# Mutating a nanobody against a bacterial reductase

The target was NADPH-dependent 7-cyano-7-deazaguanine reductase from Helicobacter pylori.

Target sequence: MTPELNLKSLGAKTPYIFEYNSDLLEAFPNPNPNLDPLITLECKEFTSLCPITSQPDFGVIFIRYIPKDKMVESKSLKLYLFSYRNHGSFHESCINTILLDLVQLLEPKYLEVYGDFASRGGIAIKPFVNYAIKEYQEFKEKRLLNAK

Starting nanobody, numbered sequentially along the chain: EVQLVESGGGLVQPGGSLRLSCAASGFSSISDILSWVRQAPGKGLEWIGRIRLMDRTDYNPSLKSLVTISRDNSKNTLYLQMNSLRAEDTATYYCARRDKGKRRGRPSYILGLDYWGQGTTVTVSS

Here is the predicted structure of the unmutated complex.
């Protein structure tokens, strides 16, 4: 039985909704755990807030991974990425957060996140970050060297 | 075979400090989200905070200045450091883990905590 939920301490500032929410992510079992497919997820409608100006930043998020036992459920990924809409963070921090949340969910053999953010003020920032288990470190290094 | 065992509770003077421990066994540290929750006598559950991958912490805003959550992965132990304790911090303190099962779209700090320790009692009293 779930104990009584106490929202009073959260309700003092934000009683019902968190902008960013990693708990939205869901996974399902990998039907072929003995294969090493490289799965690319292209998320064309990513938006977050600039932490300095509070203006929206737009970009395309590319997620590529080699699953182990779990794969990310695509509707939940869409909802998760939309939760960044009012999240005030630098582009690099958003990409790092997405990587760590997906690694925690999936425990993948390899995962990378690349942000192709639109320029604002004449500069486009395009961060890349990756993760691999020990057995895939050479793959990780090769991908990092060839990252776009 | 997942076990969470809290320890370190006891009697402490107002203004004092205390570090609680939660020994965890039977789980993988990379995927675990561990939380501290407390319950004062006659009150509901109050979420204190959680620790995520790469020791990223989220705190209850009303307690953030008073507590620090940390983890020692070599010992599979979660810690709660509490400072400047007051009588209102008297409570049973629980560590809890989010169930890795098929929980869907629940943005709740307390709902979805399916593995709970037995708790350790902290009394702040002169």
């Amino acid at each position: 039985m779930t104990p009584e939920l106490n929202l009073k301490s959260l309700g003092a500032k934000t009683p019902y909704i968190f902008e960013y929410n990693s708990d939205l992510l869901e996974a399902f079992p990998n039907p072929n755990p003995n294969l090493d497919p490289l799965i690319t997820l292209e998320c064309k409608e990513f938006t977050s807030l600039c932490p300095i100006t509070s203006q929206p930043d737009f970009g395309v998020i590319f997620i590529r991974y080699i699953p182990k036992d779990k794969m990310v459920e695509s509707k939940s990924l869409k909802l998760y990425l939309f939760s960044y809409r009012n999240h005030g963070s630098f582009h690099e921090s958003c990409i790092n957060t997405i990587l760590l949340d997906l690694v925690q969910l999936l425990e993948p053999k390899y995962l990378e996140v690349y942000g192709d953010f639109a320029s604002r003020g004449g500069i486009a920032i395009k961060p890349f970050v990756n993760y691999a288990i020990k057995e895939y470190q050479e793959f990780k290094e090769k991908r990092l060297l060839n990252a776009k | 075979e997942v076990q969470l065992v809290e320890s370190g509770g006891g009697l402490v003077q107002p203004g004092g400090s205390l570090r609680l421990s939660c020994a965890a066994s039977g789980f993988s540290s990379i995927s675990d989200i561990l939380s501290w929750v407390r319950q004062a006598p006659g009150k509901g559950l109050e979420w204190i905070g959680r620790i995520r991958l790469m020791d990223r912490t989220d705190y209850n805003p009303s307690l953030k200045s008073l507590v620090t959550i940390s983890r020692d992965n070599s010992k599979n132990t979660l810690y709660l450091q509490m400072n400047s304790l007051r009588a209102e911090d008297t409570a049973t303190y629980y560590c809890a883990r989010r169930d890795k099962g098929k929980r869907r779209g629940r943005p709740s700090y307390i709902l979805g905590l399916d593995y709970w320790g037995q708790g350790t009692t902290v009394t702040v009293s002169s």

All structures were predicted, and every verdict on binding was computed from them rather than measured.

## 1. R52K, M54G, K100T

With R52K, M54G and K100T, the modelled interface improved. In CDR2, K52 kept arginine's hydrogen bond to target Y20 and added one to S22, but lost the packing on Y20 and a salt bridge to D101. G54 gave up contact with target L100, while T100 in CDR3 grazed target K70 and L105. The pose shifted, and no single mutation could be credited. This became the working design.

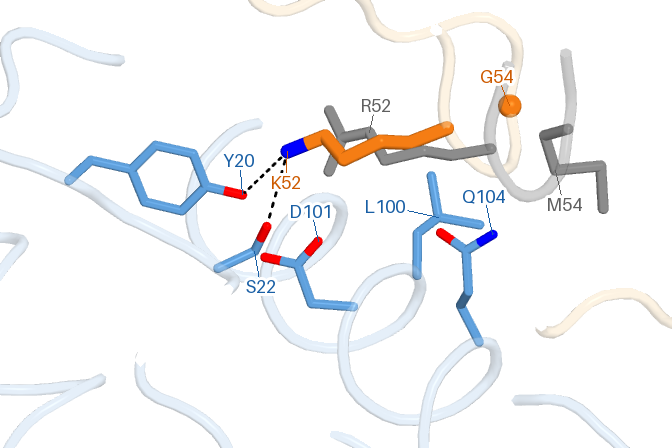
R52K and M54G near target Y20, S22, L100 and D101, with old side chains gray, new ones orange and target residues blue. Only one of the repeated predictions is pictured each time, with dashes for its possible hydrogen bonds; the description keeps to bonds found in a majority of the models.

## 2. I30S, D99G, R104P

Predicted affinity was far lower after I30S, D99G and R104P. Binder I30 had rested against target V103 and E107, its backbone hydrogen-bonded to Q104, and binder R104 had lain against target E26. None of the replacements held a contact, and neighbouring CDR1 residues lost some of theirs. Shrinking a hydrophobic side chain may have loosened CDR1, though glycine and proline could also have reshaped CDR3. The mutations were dropped.

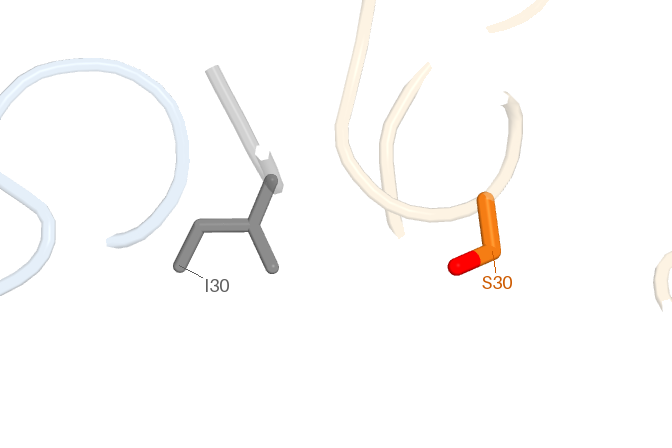
I30S, with the old binder overlaid on the new pose and no target residue close enough to draw.

## 3. K102T, R104I

K102T with R104I was predicted to be neutral. T102 brushed target K70, and binder residue 104 moved from target E26 to F28, P29 and K70, a reasonable setting for a nonpolar side chain. Contacts near the target's N-terminus were lost, perhaps offsetting the gains. The working design stood.

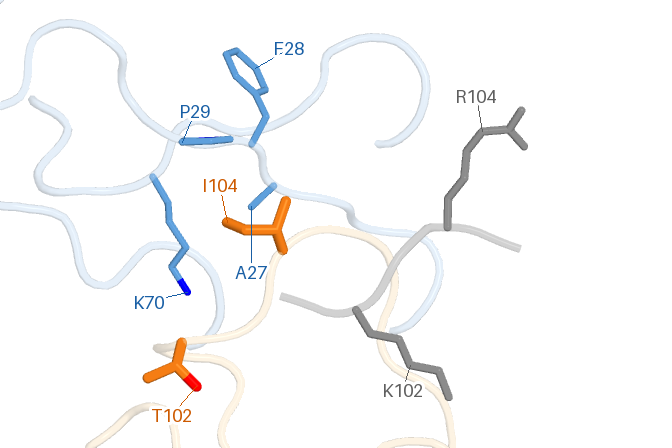
K102T and R104I beside target A27, F28, P29 and K70.

## 4. S31L, D32K

S31L and D32K made the nanobody slightly more likely to bind, by the model. L31 lost serine's hydrogen bonds to target E107 but still packed there, and took over the backbone bond to target Q104 from binder residue 32. K32 formed a salt bridge with target E107. Replacing a negative charge with a positive one near glutamate plausibly helped, although neither mutation was tested alone. Both were carried forward.

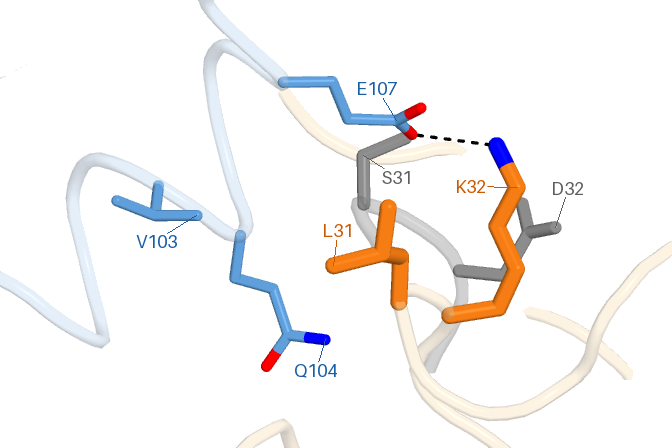
S31L and D32K with target V103, Q104 and E107.

## 5. R104I, S108E

R104I and S108E left predicted affinity about the same. Neither position had a stable contact in the working design. I104 now leaned on target D23, and E108 skimmed target G11 and Y16. These additions apparently counted for little and were not kept.

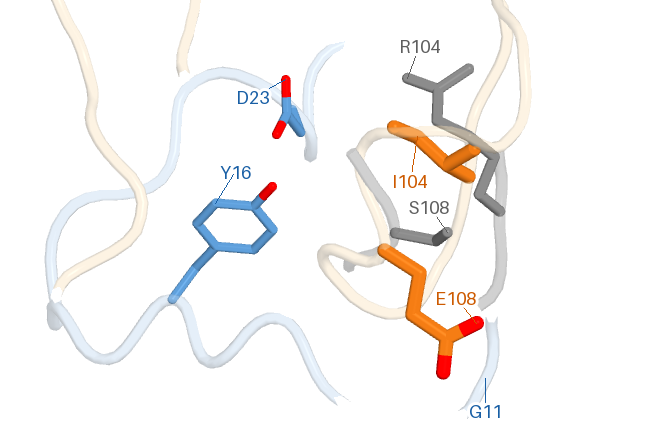
R104I and S108E near target G11, Y16 and D23.

## 6. G112A

The modelled interface was essentially no better or worse with G112A. Neither glycine nor alanine engaged the target from this CDR3 position. The pose shifted and contacts were traded elsewhere, suggesting that the extra methyl group was simply tolerated. Glycine stayed.

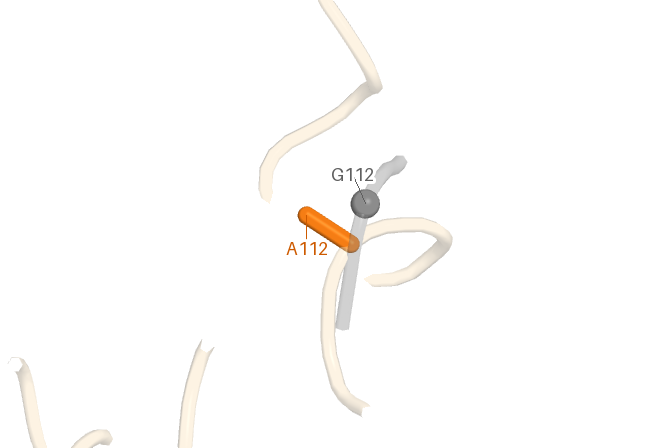
G112A, with no target residue near enough to show.

## 7. R56H, R98N, R103H

By the model, R56H, R98N and R103H made binding far less likely. Binder R56 had packed against target L100 and paired with D101; binder R98 had paired with target D23, and binder R103 had touched target E26. The mutant could not be placed reliably, so its contacts were unknown. Removing three positive charges facing acidic residues was a plausible cause. All three mutations were discarded.

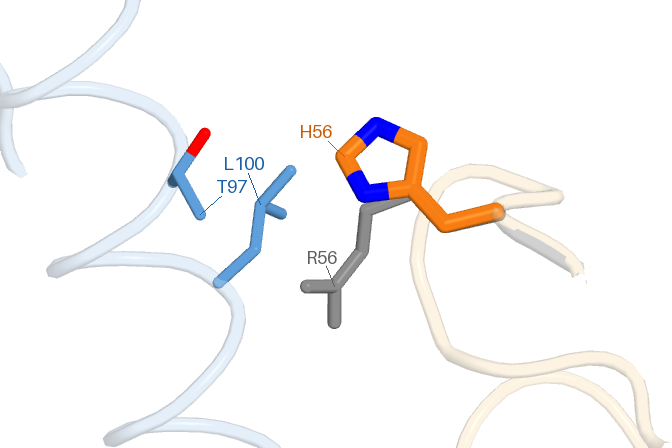
R56H with target T97 and L100.

## 8. R50H, K52L, R98S

The modelled interface deteriorated sharply with R50H, K52L and R98S. Binder R50 and R98 had both formed salt bridges to target D23, while binder K52 had lightly touched target Y20, S22 and Q104. Again no dependable pose emerged. Depriving the aspartate of both partners may have been responsible, as may putting leucine among polar groups. The working design was retained.

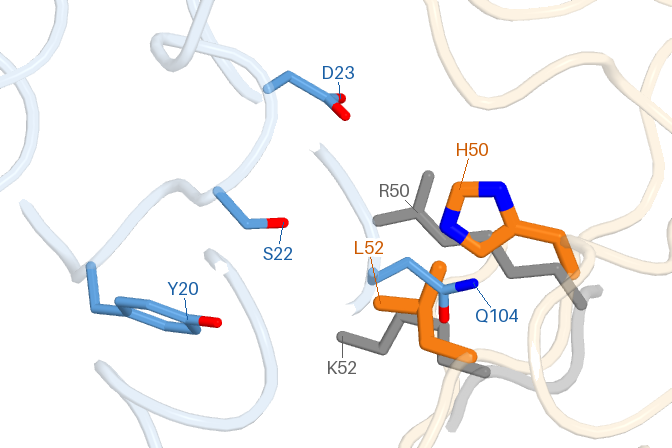
R50H and K52L near target Y20, S22, D23 and Q104.

## 9. R103H

On its own, R103H was predicted to be neutral. Where arginine had contacted target E26, histidine lay along target D23 through E26 and hydrogen-bonded to the backbone of D23, L24 and L25. Broader contact brought no net gain, and the mutation was not adopted. It could not by itself account for step 7.

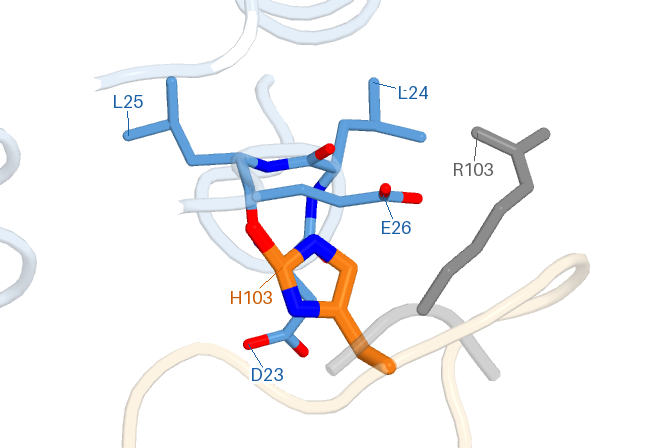
R103H alongside target D23, L24, L25 and E26.

## 10. R98Q, R104I

Predicted affinity hardly moved with R98Q and R104I. Uncharged Q98 lost the salt bridge to target D23 and only grazed it, while binder I104 settled against that aspartate. Either the bridge was dispensable or new contacts, including some at target T2 and P3, compensated. Neither mutation was kept.

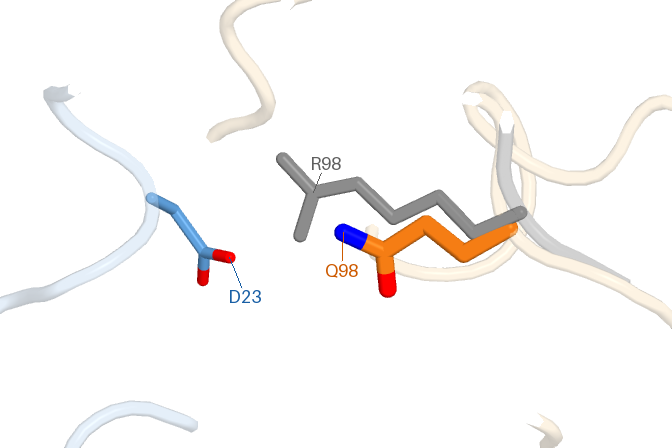
R98Q beside target D23.

## 11. R98E

The charge reversal R98E left the nanobody about as likely to bind, by the model. E98 made no lasting contact, as expected of an acid replacing the partner of target D23. In the shifted pose, binder D99 formed a salt bridge with target K70. Arginine stayed, but seemed replaceable, pointing suspicion in step 8 toward R50H, K52L or the combined loss.

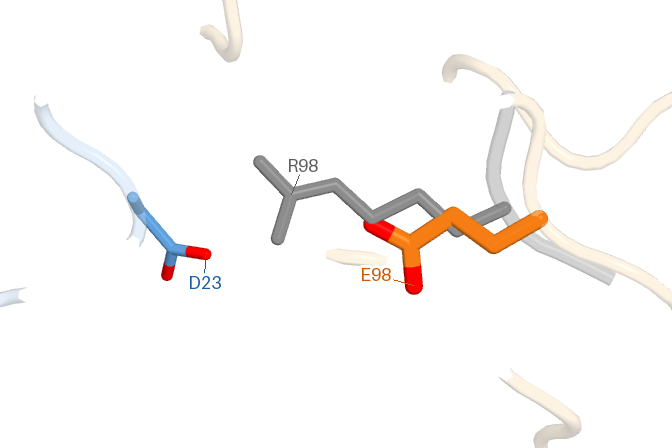
R98E with target D23.

## 12. R98N, R103N

Together, R98N and R103N were predicted to be neutral and were set aside. The arginines' contacts with target D23 and E26 disappeared, while binder N103 brushed D23 and binder K102 bonded to its backbone. Since both arginines could go at once, R56H became the likeliest culprit in step 7, though it was never isolated.

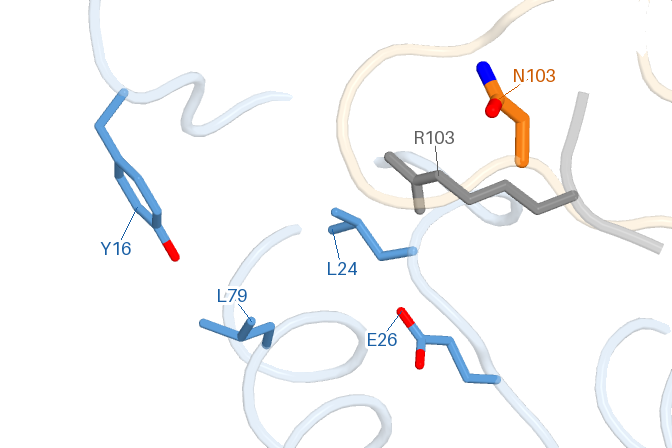
R103N among target Y16, L24, E26 and L79.

## 13. R104Y

R104Y made little difference to predicted affinity. Tyrosine rested on target E26, where arginine had held no regular contact, but binder T100 lost its hydrogen bond to target K70 as the pose moved. An aromatic ring here offered no evident advantage and was not retained.

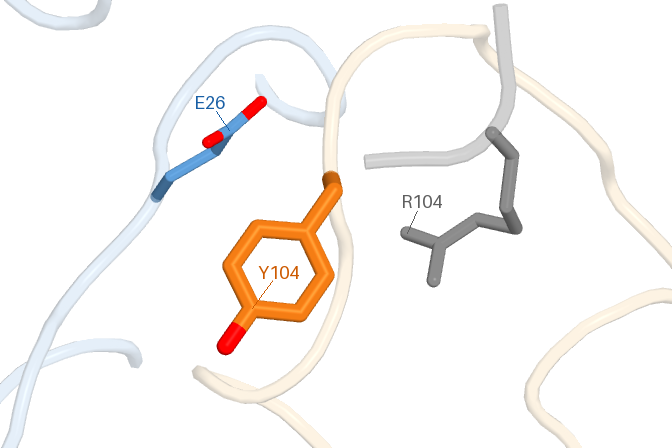
R104Y next to target E26.

## 14. L31S, L34M, G112A

The combination of L31S, L34M and G112A was predicted to be deleterious. S31 kept the backbone bond to target Q104 but lost leucine's packing on E107; binder positions 34 and 112 made no steady contact before or after. That packing had also vanished in neutral steps, so the contacts did not fully explain the decline. G112A alone had been neutral, implicating the other two or the combination. None was kept.

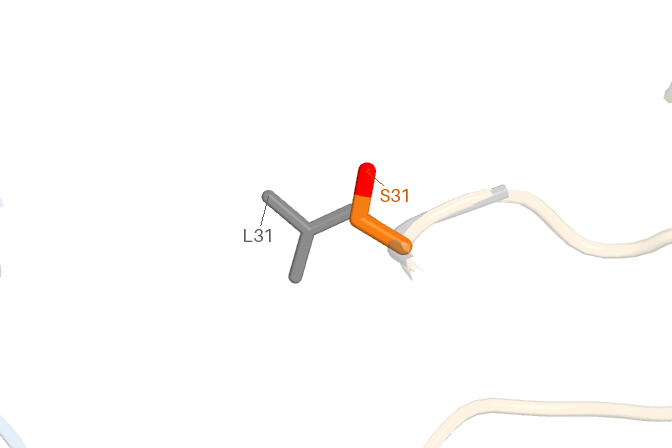
L31S, with no target residue within drawing range.

## 15. T100Y

Predicted affinity was higher with T100Y. Threonine had hydrogen-bonded to target K70. Tyrosine instead packed against target S22, L25, Q104 and L105 and hydrogen-bonded to the backbone of S22. Its ring probably filled a partly hydrophobic site between two target segments, with the hydroxyl offering a polar anchor. Binder K32 also gained a backbone bond to target Q104. The mutation joined the working design.

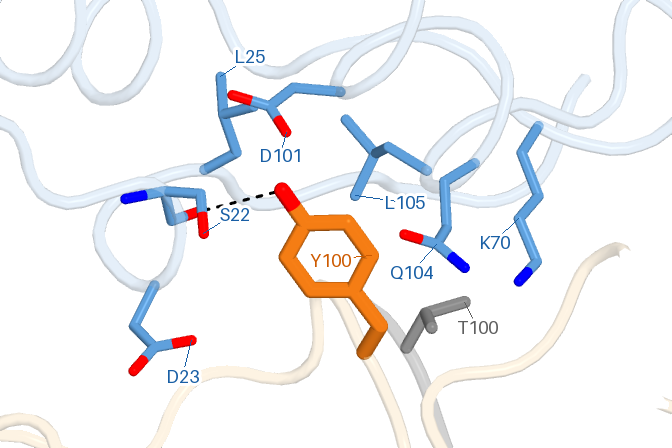
T100Y amid target S22, L25, K70, Q104 and L105.

## 16. Y100P, G101S

Under Y100P and G101S, the modelled interface deteriorated. Proline still touched target Q104 and L105 but no longer reached S22 or L25. Binder S101 lay against target K70, losing glycine's backbone-to-backbone hydrogen bond with target A27. Either loss, or a stiffer loop, could have mattered. The working design kept Y100 and G101.

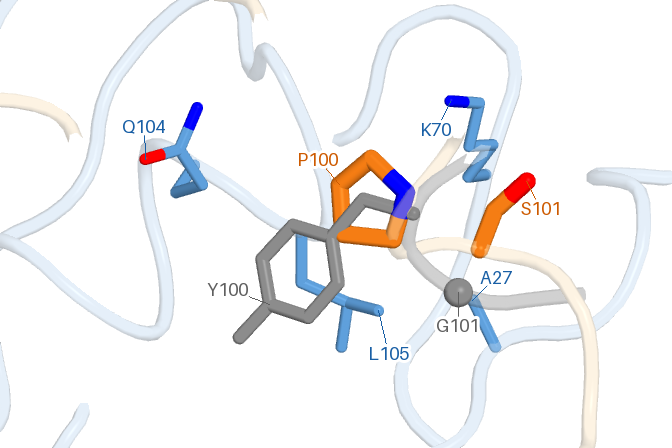
Y100P and G101S with target A27, K70, Q104 and L105.

## 17. R104I

Tested alone, R104I was predicted to be neutral and was not adopted. Neither side chain held on to the target in this background, and the outcome agreed with the earlier pairings that included this mutation.

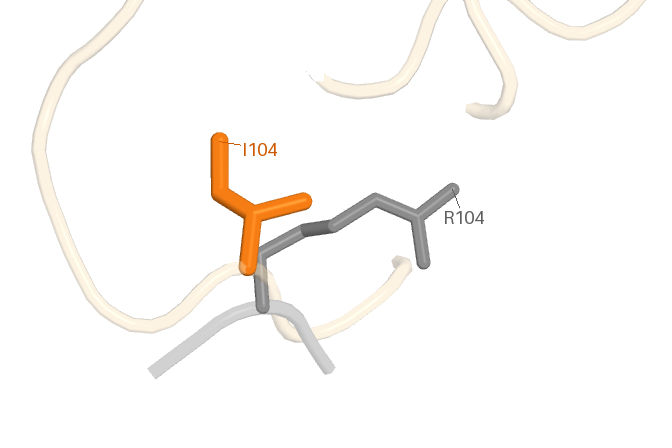
R104I, with no target residue close enough to appear.

## What this target wants from a binder

The best design came from step 15 and carried S31L, D32K, R52K, M54G and K100Y, the last by way of threonine. Its modelled interface was far better than the starting one, though predicted with only moderate confidence.

Final sequence: EVQLVESGGGLVQPGGSLRLSCAASGFSSILKILSWVRQAPGKGLEWIGRIKLGDRTDYNPSLKSLVTISRDNSKNTLYLQMNSLRAEDTATYYCARRDYGKRRGRPSYILGLDYWGQGTTVTVSS

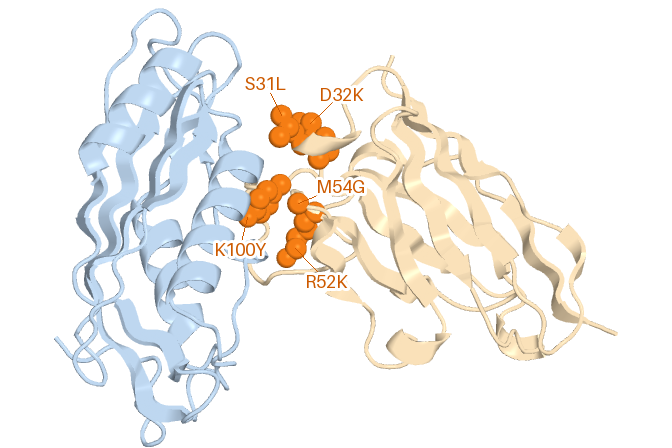
The final complex, with the target pale blue, the binder pale orange and side chains differing from the start as orange spheres.

The predictions favored nonpolar side chains along the target helix: binder L53 against target L100, V103 and Q104, and binder I33 against Q104. The backbones of binder L31, K32 and L53 also hydrogen-bonded to that glutamine. Tyrosine at binder position 100, spanning from the helix to target S22 and L25, was the only gain traced to a single mutation. Beside it, G101 bonded to the backbone of target A27.

The favored design also met target acids with positive side chains: binder K32 at target E107, binder R56 at target D101, and binder R50 at target D23. Support for each came only from grouped mutations. Binder positions 98, 103 and 104 accepted several replacements without predicted benefit.

The predictions disfavored combinations that removed basic residues from CDR2 and CDR3 together, put serine in place of binder I30 or L31, or replaced Y100 and G101 with proline and serine.